An antibody Fv against a YHS domain-containing protein

A surface made of short helices and loops, where sulfur-containing and aliphatic side chains lie among glycines, asparagines and lysines, poses a mixed chemical problem. A binder has to cover the greasy parts without stranding the polar groups beside them. The site in this run was such a surface, on a YHS domain-containing protein from the PVC group of bacteria.

Target sequence: MKKRLLIGMMMIAATAVFAEPQTTCPVMKGNKVNPKLYVDADGYRIYVCCGGCKKTIKADPKKYIEQMKAEGVELEKAPETKGDNTSAEKE

Starting Fv: VH: EVQLVESGGGLIQPGGSLRLSCAASGFTFSDHAMSWVRQAPGKGLEWVSVIFADGTADYADSVKGRFTISRDNSKNTLYLQMSSLRAEDTAVYYCARESFDENHYWGQGTMVTVSS VL: DIQMTQSPFTLSASVGDRVTITCRASQSILNYLNWYQQKPGKAPKLLIYAANKLVSGVPSRFSGSESGTDFTLTISSLQPEDFATYYCQQMWDFPWTFGQGTKVEIK

Modelled complex:
Amino acid sequence: MKKRLLIGMMMIAATAVFAEPQTTCPVMKGNKVNPKLYVDADGYRIYVCCGGCKKTIKADPKKYIEQMKAEGVELEKAPETKGDNTSAEKE
Amino acid sequence: EVQLVESGGGLIQPGGSLRLSCAASGFTFSDHAMSWVRQAPGKGLEWVSVIFADGTADYADSVKGRFTISRDNSKNTLYLQMSSLRAEDTAVYYCARESFDENHYWGQGTMVTVSS
Amino acid sequence: DIQMTQSPFTLSASVGDRVTITCRASQSILNYLNWYQQKPGKAPKLLIYAANKLVSGVPSRFSGSESGTDFTLTISSLQPEDFATYYCQQMWDFPWTFGQGTKVEIK
């Protein structure tokens, strides 16, 4: 939704109206994400700042997804992998 | 001004336990990952453990099962609970605020001596 | 674990010399490499982060470079206050391992 002008910012879906794109690492808070480092989990792409952070996310992805949503982060959807037999175009 | 002050070091016998503290000030403690790094006398630096803002932790193999890192965000304090201490745990223990930029700060260290 | 092989262990030099210290990582760590200076009885001090970025206030005679898994710290003209021990640390993956250190001594 979808309220146009009434809301200076907007996104679709019944989430917090002012969700923001991911800019920092959920593991190492205060550190900017490296756009080439991510984990795809539970339908989302979660950006991180180091290789160790990738391992940390993979151990409990739902925790970090819920945490970022609660903080107002608009999570990017993971690419569709159906019909593609490669495991991941990983970094 | 970021300040990290370690305390709780001392002389302990092998097999003993000791808790180190690191008092933090000058920044929002709860937002930052914190580490312990140690240095045996005359030797190099060895990373010991990290704790993230959410309390998730990781450890060097040499201390897994014996050391527990923890934090109390209401007191701006980092802890290292050490148990089953060995002579090779003798070192200066440094508290560090971790970052991937220039804002990576260290305390001055506290000495732990494990000796019969 | 990622091994950081630092060399040399000890380096003798005179004031004014160009000094080069190297670290090799056992696998790719991208640019996730810090350099530290440590003087006796003191905590380490960060000089360079992200392999080649100089910390504010560190003299410009210090520089870092990378080529693949090889990293170098260079002091272009050694000063009396630069006699110290230098460490590299990889920040890519846990454990965040250090090199063994390089002691720079007066010749």
């Amino acid at each position: 939704m979808k309220k146009r002008l009434l809301i200076g910012m907007m996104m679709i879906a019944a989430t917090a109206v002012f969700a923001e794109p991911q800019t920092t690492c959920p593991v190492m808070k205060g550190n900017k994400v490296n756009p080439k480092l991510y984990v795809d989990a539970d339908g989302y792409r979660i950006y991180v700042c180091c290789g160790g952070c990738k391992k940390t996310i993979k151990a409990d992805p739902k925790k970090y997804i819920e945490q970022m949503k609660a903080e107002g982060v608009e999570l990017e959807k993971a690419p569709e992998t159906k019909g593609d037999n490669t495991s991941a175009e990983k970094e | 001004e970021v300040q990290l002050v370690e305390s709780g070091g001392g002389l302990i016998q092998p097999g003993g336990s000791l808790r180190l503290s690191c008092a933090a000030s000058g920044f929002t403690f709860s937002d930052h990952a914190m580490s312990w790094v140690r240095q045996a006398p005359g030797k190099g630096l060895e990373w010991v453990s990290v704790i993230f803002a959410d309390g998730t932790a990781d450890y060097a193999d040499s201390v897994k099962g014996r050391f527990t890192i923890s934090r109390d965000n209401s007191k701006n304090t980092l802890y290292l609970q050490m148990s089953s201490l060995r002579a090779e745990d003798t070192a200066v223990y440094y508290c560090a605020r971790e970052s991937f930029d220039e804002n990576h700060y260290w305390g001055q260290g506290t000495m732990v001596t494990v000796s019969s | 674990d990622i091994q950081m092989t630092q060399s040399p262990f000890t380096l003798s030099a005179s004031v004014g010399d160009r000094v080069t210290i190297t670290c090799r990582a056992s696998q790719s760590i991208l640019n996730y490499l810090n350099w530290y200076q440590q003087k006796p009885g003191k905590a380490p001090k960060l000089l360079i982060y992200a392999a080649n970025k100089l910390v504010s206030g560190v003299p410009s005679r210090f520089s870092g470079s990378e080529s693949g898994t090889d990293f170098t710290l260079t002091i272009s003209s050694l000063q009396p206050e630069d006699f110290a021990t230098y460490y590299c640390q990889q920040m890519w993956d846990f454990p965040w391992t250090f090199g063994q250190g390089t002691k720079v001594e007066i010749k």

All structures and binding effects here came from computation, and none was measured. HC and LC denote the antibody's heavy and light chains, with residues numbered sequentially along each. Every design was made from the best design so far and compared with it.

The first design carried HC D31Q, in CDR-H1, where the aspartate only grazed target K29. The edit was predicted to be harmless, but no help either. The glutamine brushed target K29 and G30, which suggested that this position lay too far out on the rim for its charge to matter much. The starting design stayed in place.

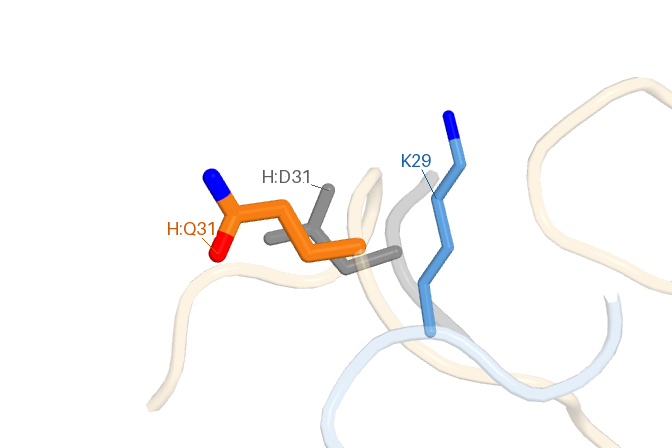
HC D31Q beside target K29, with the old side chain in gray, the new one in orange and target residues in blue. Here and below, any dashes link polar atoms that lie close in one sampled model; the text counts only contacts that most of the models share.

HC F100A removed a CDR-H3 ring that lay against target M28, N31, C49 and C50, from a residue that also made a backbone hydrogen bond with N31. The predicted effect was neutral, and the edit was not kept. Alanine retained only a faint touch on target N31. The contacts did not explain why so large a deletion cost so little, though the ring may have been contributing less than it appeared to.

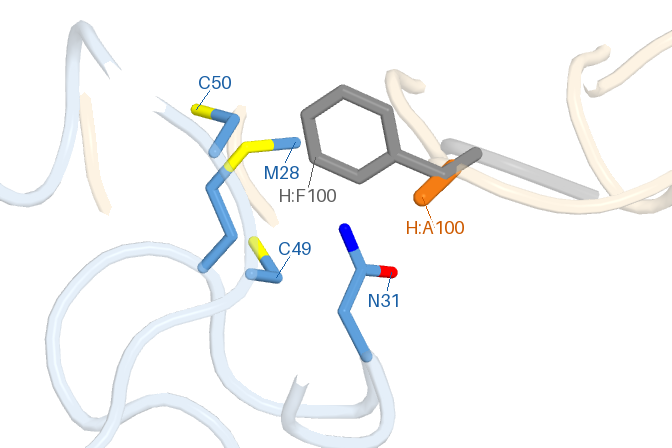
HC F100A with target M28, N31, C49 and C50.

Next came HC D101N + LC F94I. The CDR-H3 aspartate had hardly reached target N31, while the CDR-L3 phenylalanine rested on target G52. Together the edits were predicted to leave the stability of the complex about unchanged, and neither was kept. The asparagine had no lasting target contact, and the isoleucine skimmed target G52 and K55. LC D93 gained a hydrogen bond to the target G52 backbone, while LC W92 lost its packing on target C50, so gains and losses may have cancelled.

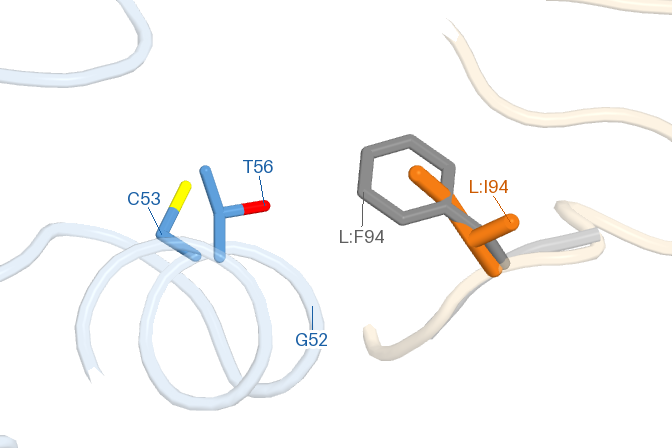
LC F94I with target G52, C53 and T56.

LC W96F shrank a CDR-L3 side chain that packed against target M28. This was predicted to stabilize the complex, and it became the best design so far. The new phenylalanine itself only grazed target C50, but neighboring LC F94 now packed on target M28. The smaller ring probably gave its neighbor room to settle against the methionine.

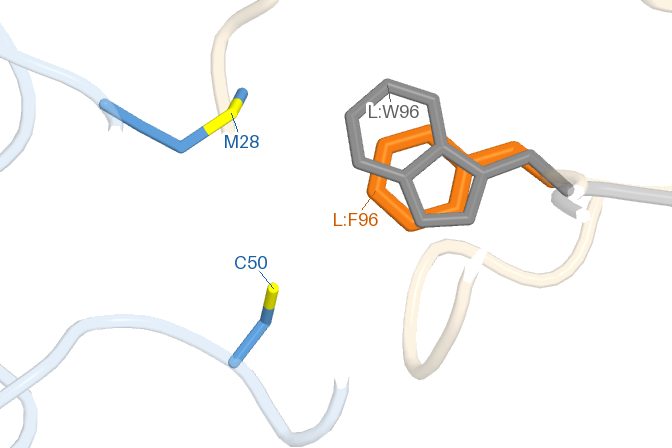
LC W96F with target M28 and C50.

On that background, LC F94L replaced the ring now lying on target M28. The predicted effect was negative, so the phenylalanine stayed. Leucine made no steady contact with the target and perhaps lacked the reach of the ring. Isoleucine had been tolerated here, but alongside another edit and while LC W96 still covered the methionine, so LC F94 may have mattered more once it took over that job.

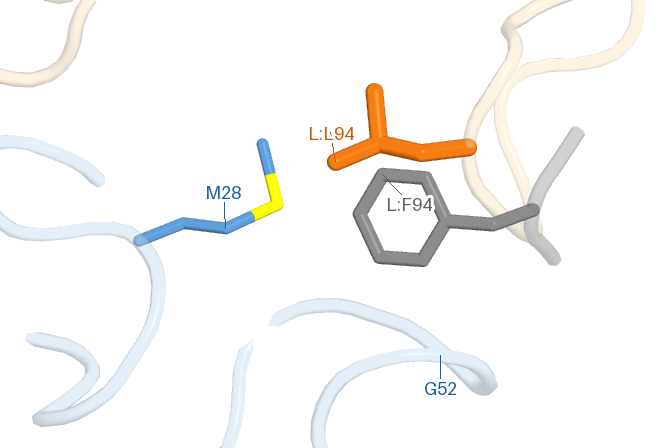
LC F94L with target M28 and G52.

HC A33S added a hydroxyl to a CDR-H1 alanine that sat against target M28. The edit was predicted to be helpful and was carried forward with LC W96F. Serine made only glancing contacts with target V27, M28 and K29, and no new hydrogen bond to the target accounted for the gain. A small polar group may simply have suited the edge of this loop better than a methyl group.

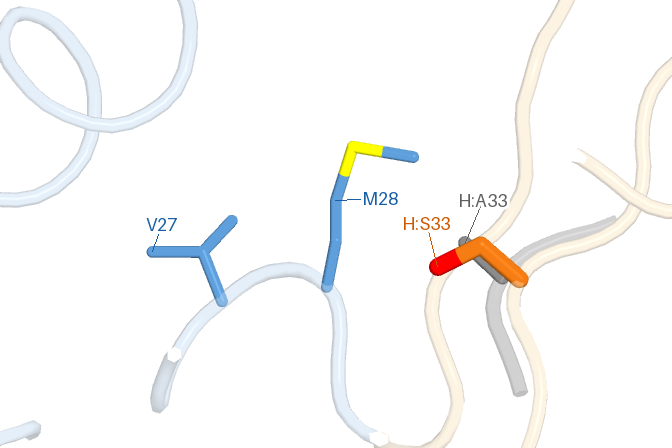
HC A33S with target V27 and M28.

HC S33Y then put a large aromatic residue in place of that serine and its light touches on target V27, M28 and K29. It was predicted to destabilize the complex and was dropped. The tyrosine did pack on target M28, but HC E98 lost its own packing there, HC F100 lost its backbone hydrogen bond with target N31, and LC F94 came off target G52. The ring appeared to make its contact by crowding the surrounding loops.

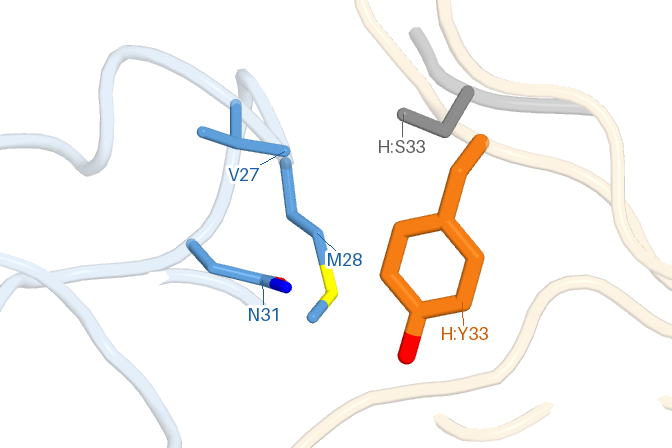
HC S33Y with target V27, M28 and N31.

LC Y32N changed a CDR-L1 tyrosine that hydrogen-bonded to target N34 and the C49 backbone and packed on target L37, C49 and C50. The predicted effect was strongly negative, and the tyrosine was retained. Asparagine was left barely in reach of target C49, and a hydrogen bond gained between HC S99 and target N31 did not make up for it. Although polar, asparagine was probably too short to reach the tyrosine's partners, and it offered no ring to cover the cysteines.

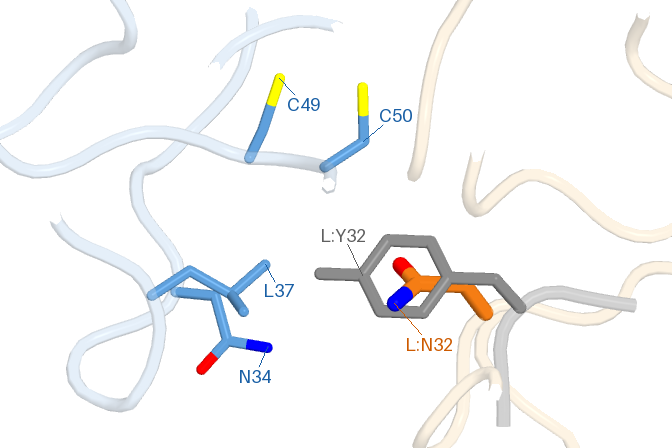
LC Y32N with target N34, L37, C49 and C50.

HC E98M + HC F100L altered CDR-H3 in two places. The glutamate had packed on target M28, and the phenylalanine on target M28, N31, C49 and C50, with a backbone hydrogen bond to N31. The pair was predicted to stabilize the complex, and both edits joined the best design so far. The methionine made no steady target contact, while leucine kept the hydrogen bond and the packing on target N31 and C49. LC Y32 lost its packing on target L37, so the gain came despite a thinner set of contacts. Removing a charge from beside the target's methionine could have helped, as could a better fit of leucine, but neither edit was tested alone.

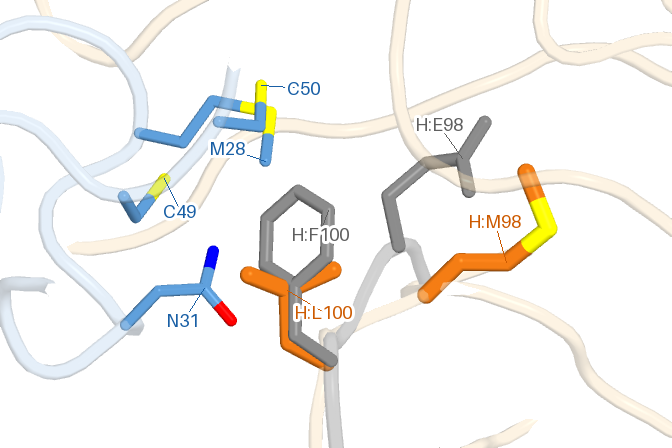
HC E98M + HC F100L with target M28, N31, C49 and C50.

HC L100T exchanged that leucine, with its backbone hydrogen bond to target N31 and packing on N31 and C49, for a shorter, polar residue. The change was predicted to be harmful and was not kept. Threonine only brushed the same target residues and lost the hydrogen bond, although HC S99 picked one up to target N31. Leucine's nonpolar reach probably counted for something here, even if the earlier phenylalanine had shown no advantage over alanine.

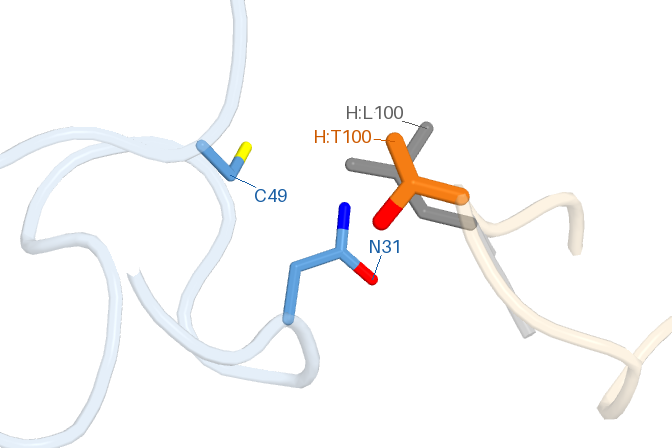
HC L100T with target N31 and C49.

HC S33P returned to the CDR-H1 serine, which now lightly touched target V27 and M28. The predicted effect was negative, leaving serine in place. Proline packed on target M28, as alanine and tyrosine had, yet each of them was predicted to be less favorable than serine. Pressing on the methionine from this position evidently brought no net benefit, and proline may also have strained the backbone.

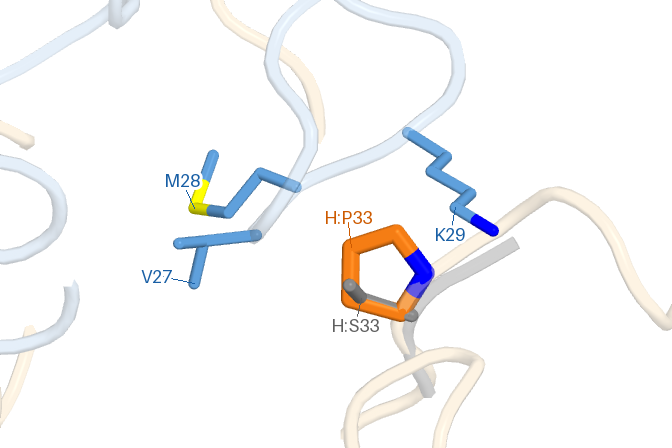
HC S33P with target V27, M28 and K29.

LC Y32F removed just the hydroxyl from the tyrosine that hydrogen-bonded to target N34 and the C49 backbone and lay over C49 and C50. This was predicted to destabilize the complex, so it was set aside. Phenylalanine kept the packing on target C50 but lost both the hydrogen bonding and the packing on C49. The hydroxyl therefore seemed to anchor the ring as well as satisfy polar partners. The larger predicted loss with asparagine suggested that the ring had value of its own.

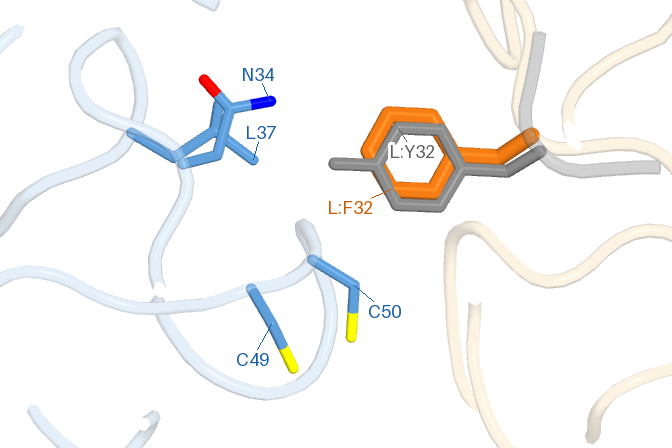
LC Y32F with target N34, L37, C49 and C50.

HC F52Y made the reverse chemical change in CDR-H2, on a phenylalanine packed against target V27 and M28. The edit was predicted to be harmful and was discarded. Tyrosine kept the same packing, but its hydroxyl found no hydrogen bond on the target, and HC T56 lost its bond to target K63. Fitting a polar tip into this nonpolar contact may have nudged the loop out of position.

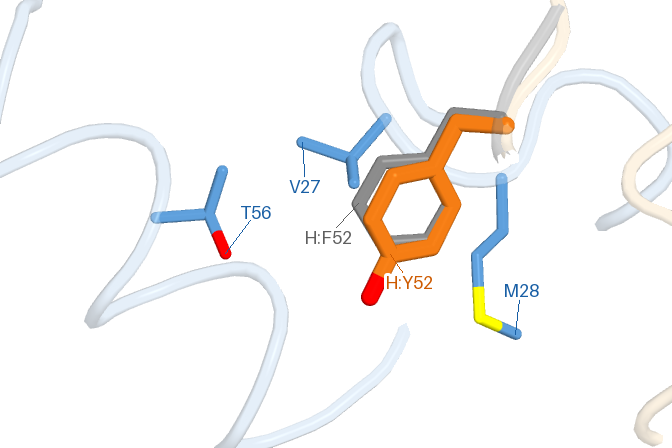
HC F52Y with target V27, M28 and T56.

HC T56I + HC L100E replaced the CDR-H2 threonine that hydrogen-bonded to target K63 and the CDR-H3 leucine that engaged target N31 and C49. The combination was predicted to destabilize the complex severely, and neither edit was kept. Isoleucine, which has no hydroxyl, only skimmed target K63 and Y64. Glutamate packed on target N31 and K32 and bonded to the K32 backbone, giving up C49 and the backbone bond with N31. HC A53 gained packing on target K29 and HC D54 a hydrogen bond to target Y64, without rescuing the design. Either the lost bond to the lysine or a charge in place of leucine could have been responsible.

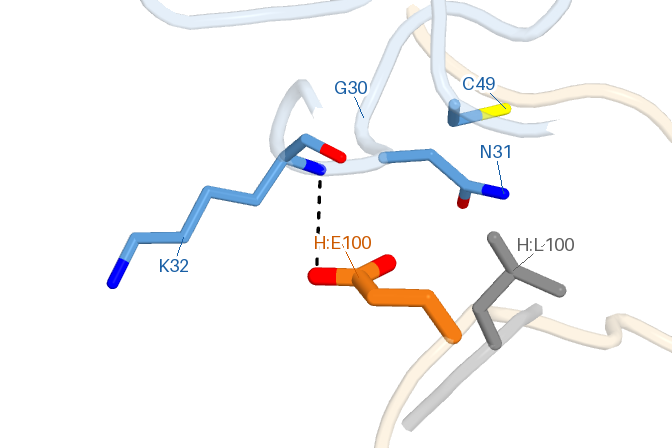
HC L100E with target G30, N31, K32 and C49.

HC L100Y put an aromatic ring back where leucine packed on target N31 and C49 and made its backbone bond with N31. The predicted effect was negative, and leucine stayed. Tyrosine kept those contacts and added target M28 and C50, much like the original phenylalanine, while HC A53 gained packing on target K29. The contacts alone did not explain the loss, though it fitted the earlier hint that a ring here touched a great deal for little return.

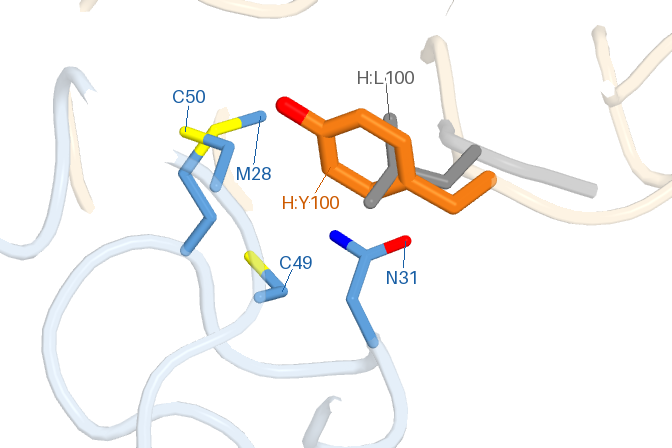
HC L100Y with target M28, N31, C49 and C50.

LC Y32M + LC W92H changed two aromatic residues. The tyrosine had bonded to target N34 and the C49 backbone while covering C49 and C50. The CDR-L3 tryptophan had packed on target L37, C50 and G51, with backbone-to-backbone hydrogen bonds to G51 and G52. The pair was predicted to be very harmful and was not adopted. Methionine kept only the packing on target C50, and histidine kept the backbone bonds but none of the packing. New contacts from LC L30 to target L37, LC D93 to the target G52 backbone and HC D54 to target Y64 did not compensate. The other substitutions of LC Y32 suggested that its loss was part of the cause, but the share due to histidine could not be separated.

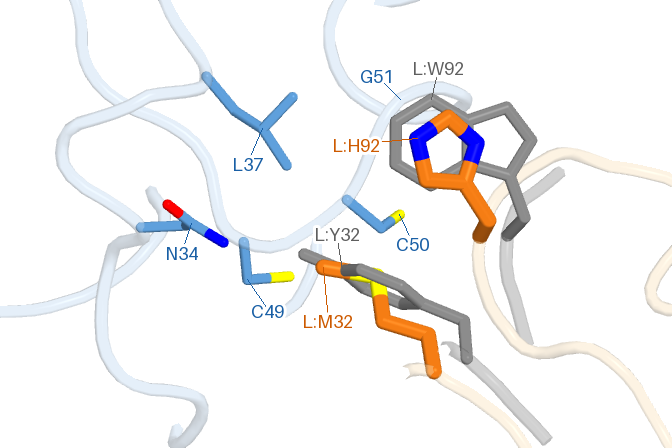
LC Y32M + LC W92H with target N34, L37, C49, C50 and G51.

The best design overall carried HC A33S + HC E98M + HC F100L + LC W96F. It was predicted to form a much more stable complex than the starting Fv, and its interface was modelled with confidence.

Final Fv: VH: EVQLVESGGGLIQPGGSLRLSCAASGFTFSDHSMSWVRQAPGKGLEWVSVIFADGTADYADSVKGRFTISRDNSKNTLYLQMSSLRAEDTAVYYCARMSLDENHYWGQGTMVTVSS VL: DIQMTQSPFTLSASVGDRVTITCRASQSILNYLNWYQQKPGKAPKLLIYAANKLVSGVPSRFSGSESGTDFTLTISSLQPEDFATYYCQQMWDFPFTFGQGTKVEIK

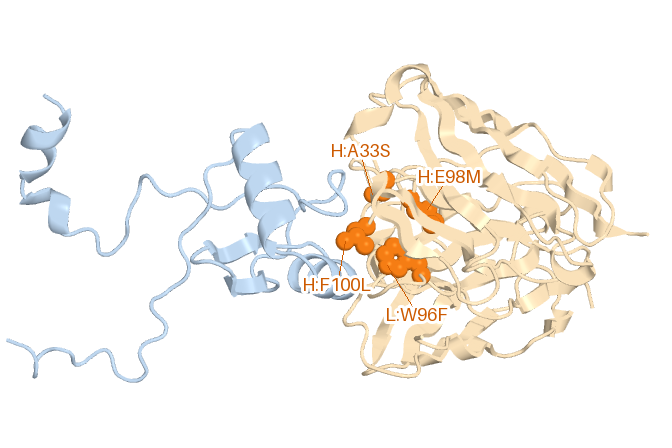
The whole final complex, with the target in pale blue, the Fv in pale orange and the side chains that differ from the start as orange spheres.

Taken together, the predictions favored tyrosine at LC 32, with its ring over target C49 and C50 and hydrogen bonds to N34 and the C49 backbone. Around target M28 they favored phenylalanines at HC 52, LC 94 and LC 96, with a small serine at HC 33. At HC 100 they preferred the medium-sized, nonpolar leucine against target N31 and C49, accompanied by methionine at HC 98. The modelled interface also rested on LC W92 along target L37 and C50 to G52, on salt bridges from HC D54 to target K63 and LC D93 to target K55, and on the hydrogen bond from HC T56 to target K63, although none of these binder residues was changed on its own. The predictions argued against shortening LC Y32 or removing its hydroxyl, adding a hydroxyl at HC 52, placing bulk or proline at HC 33, and trading the leucine at HC 100 for a polar or aromatic residue.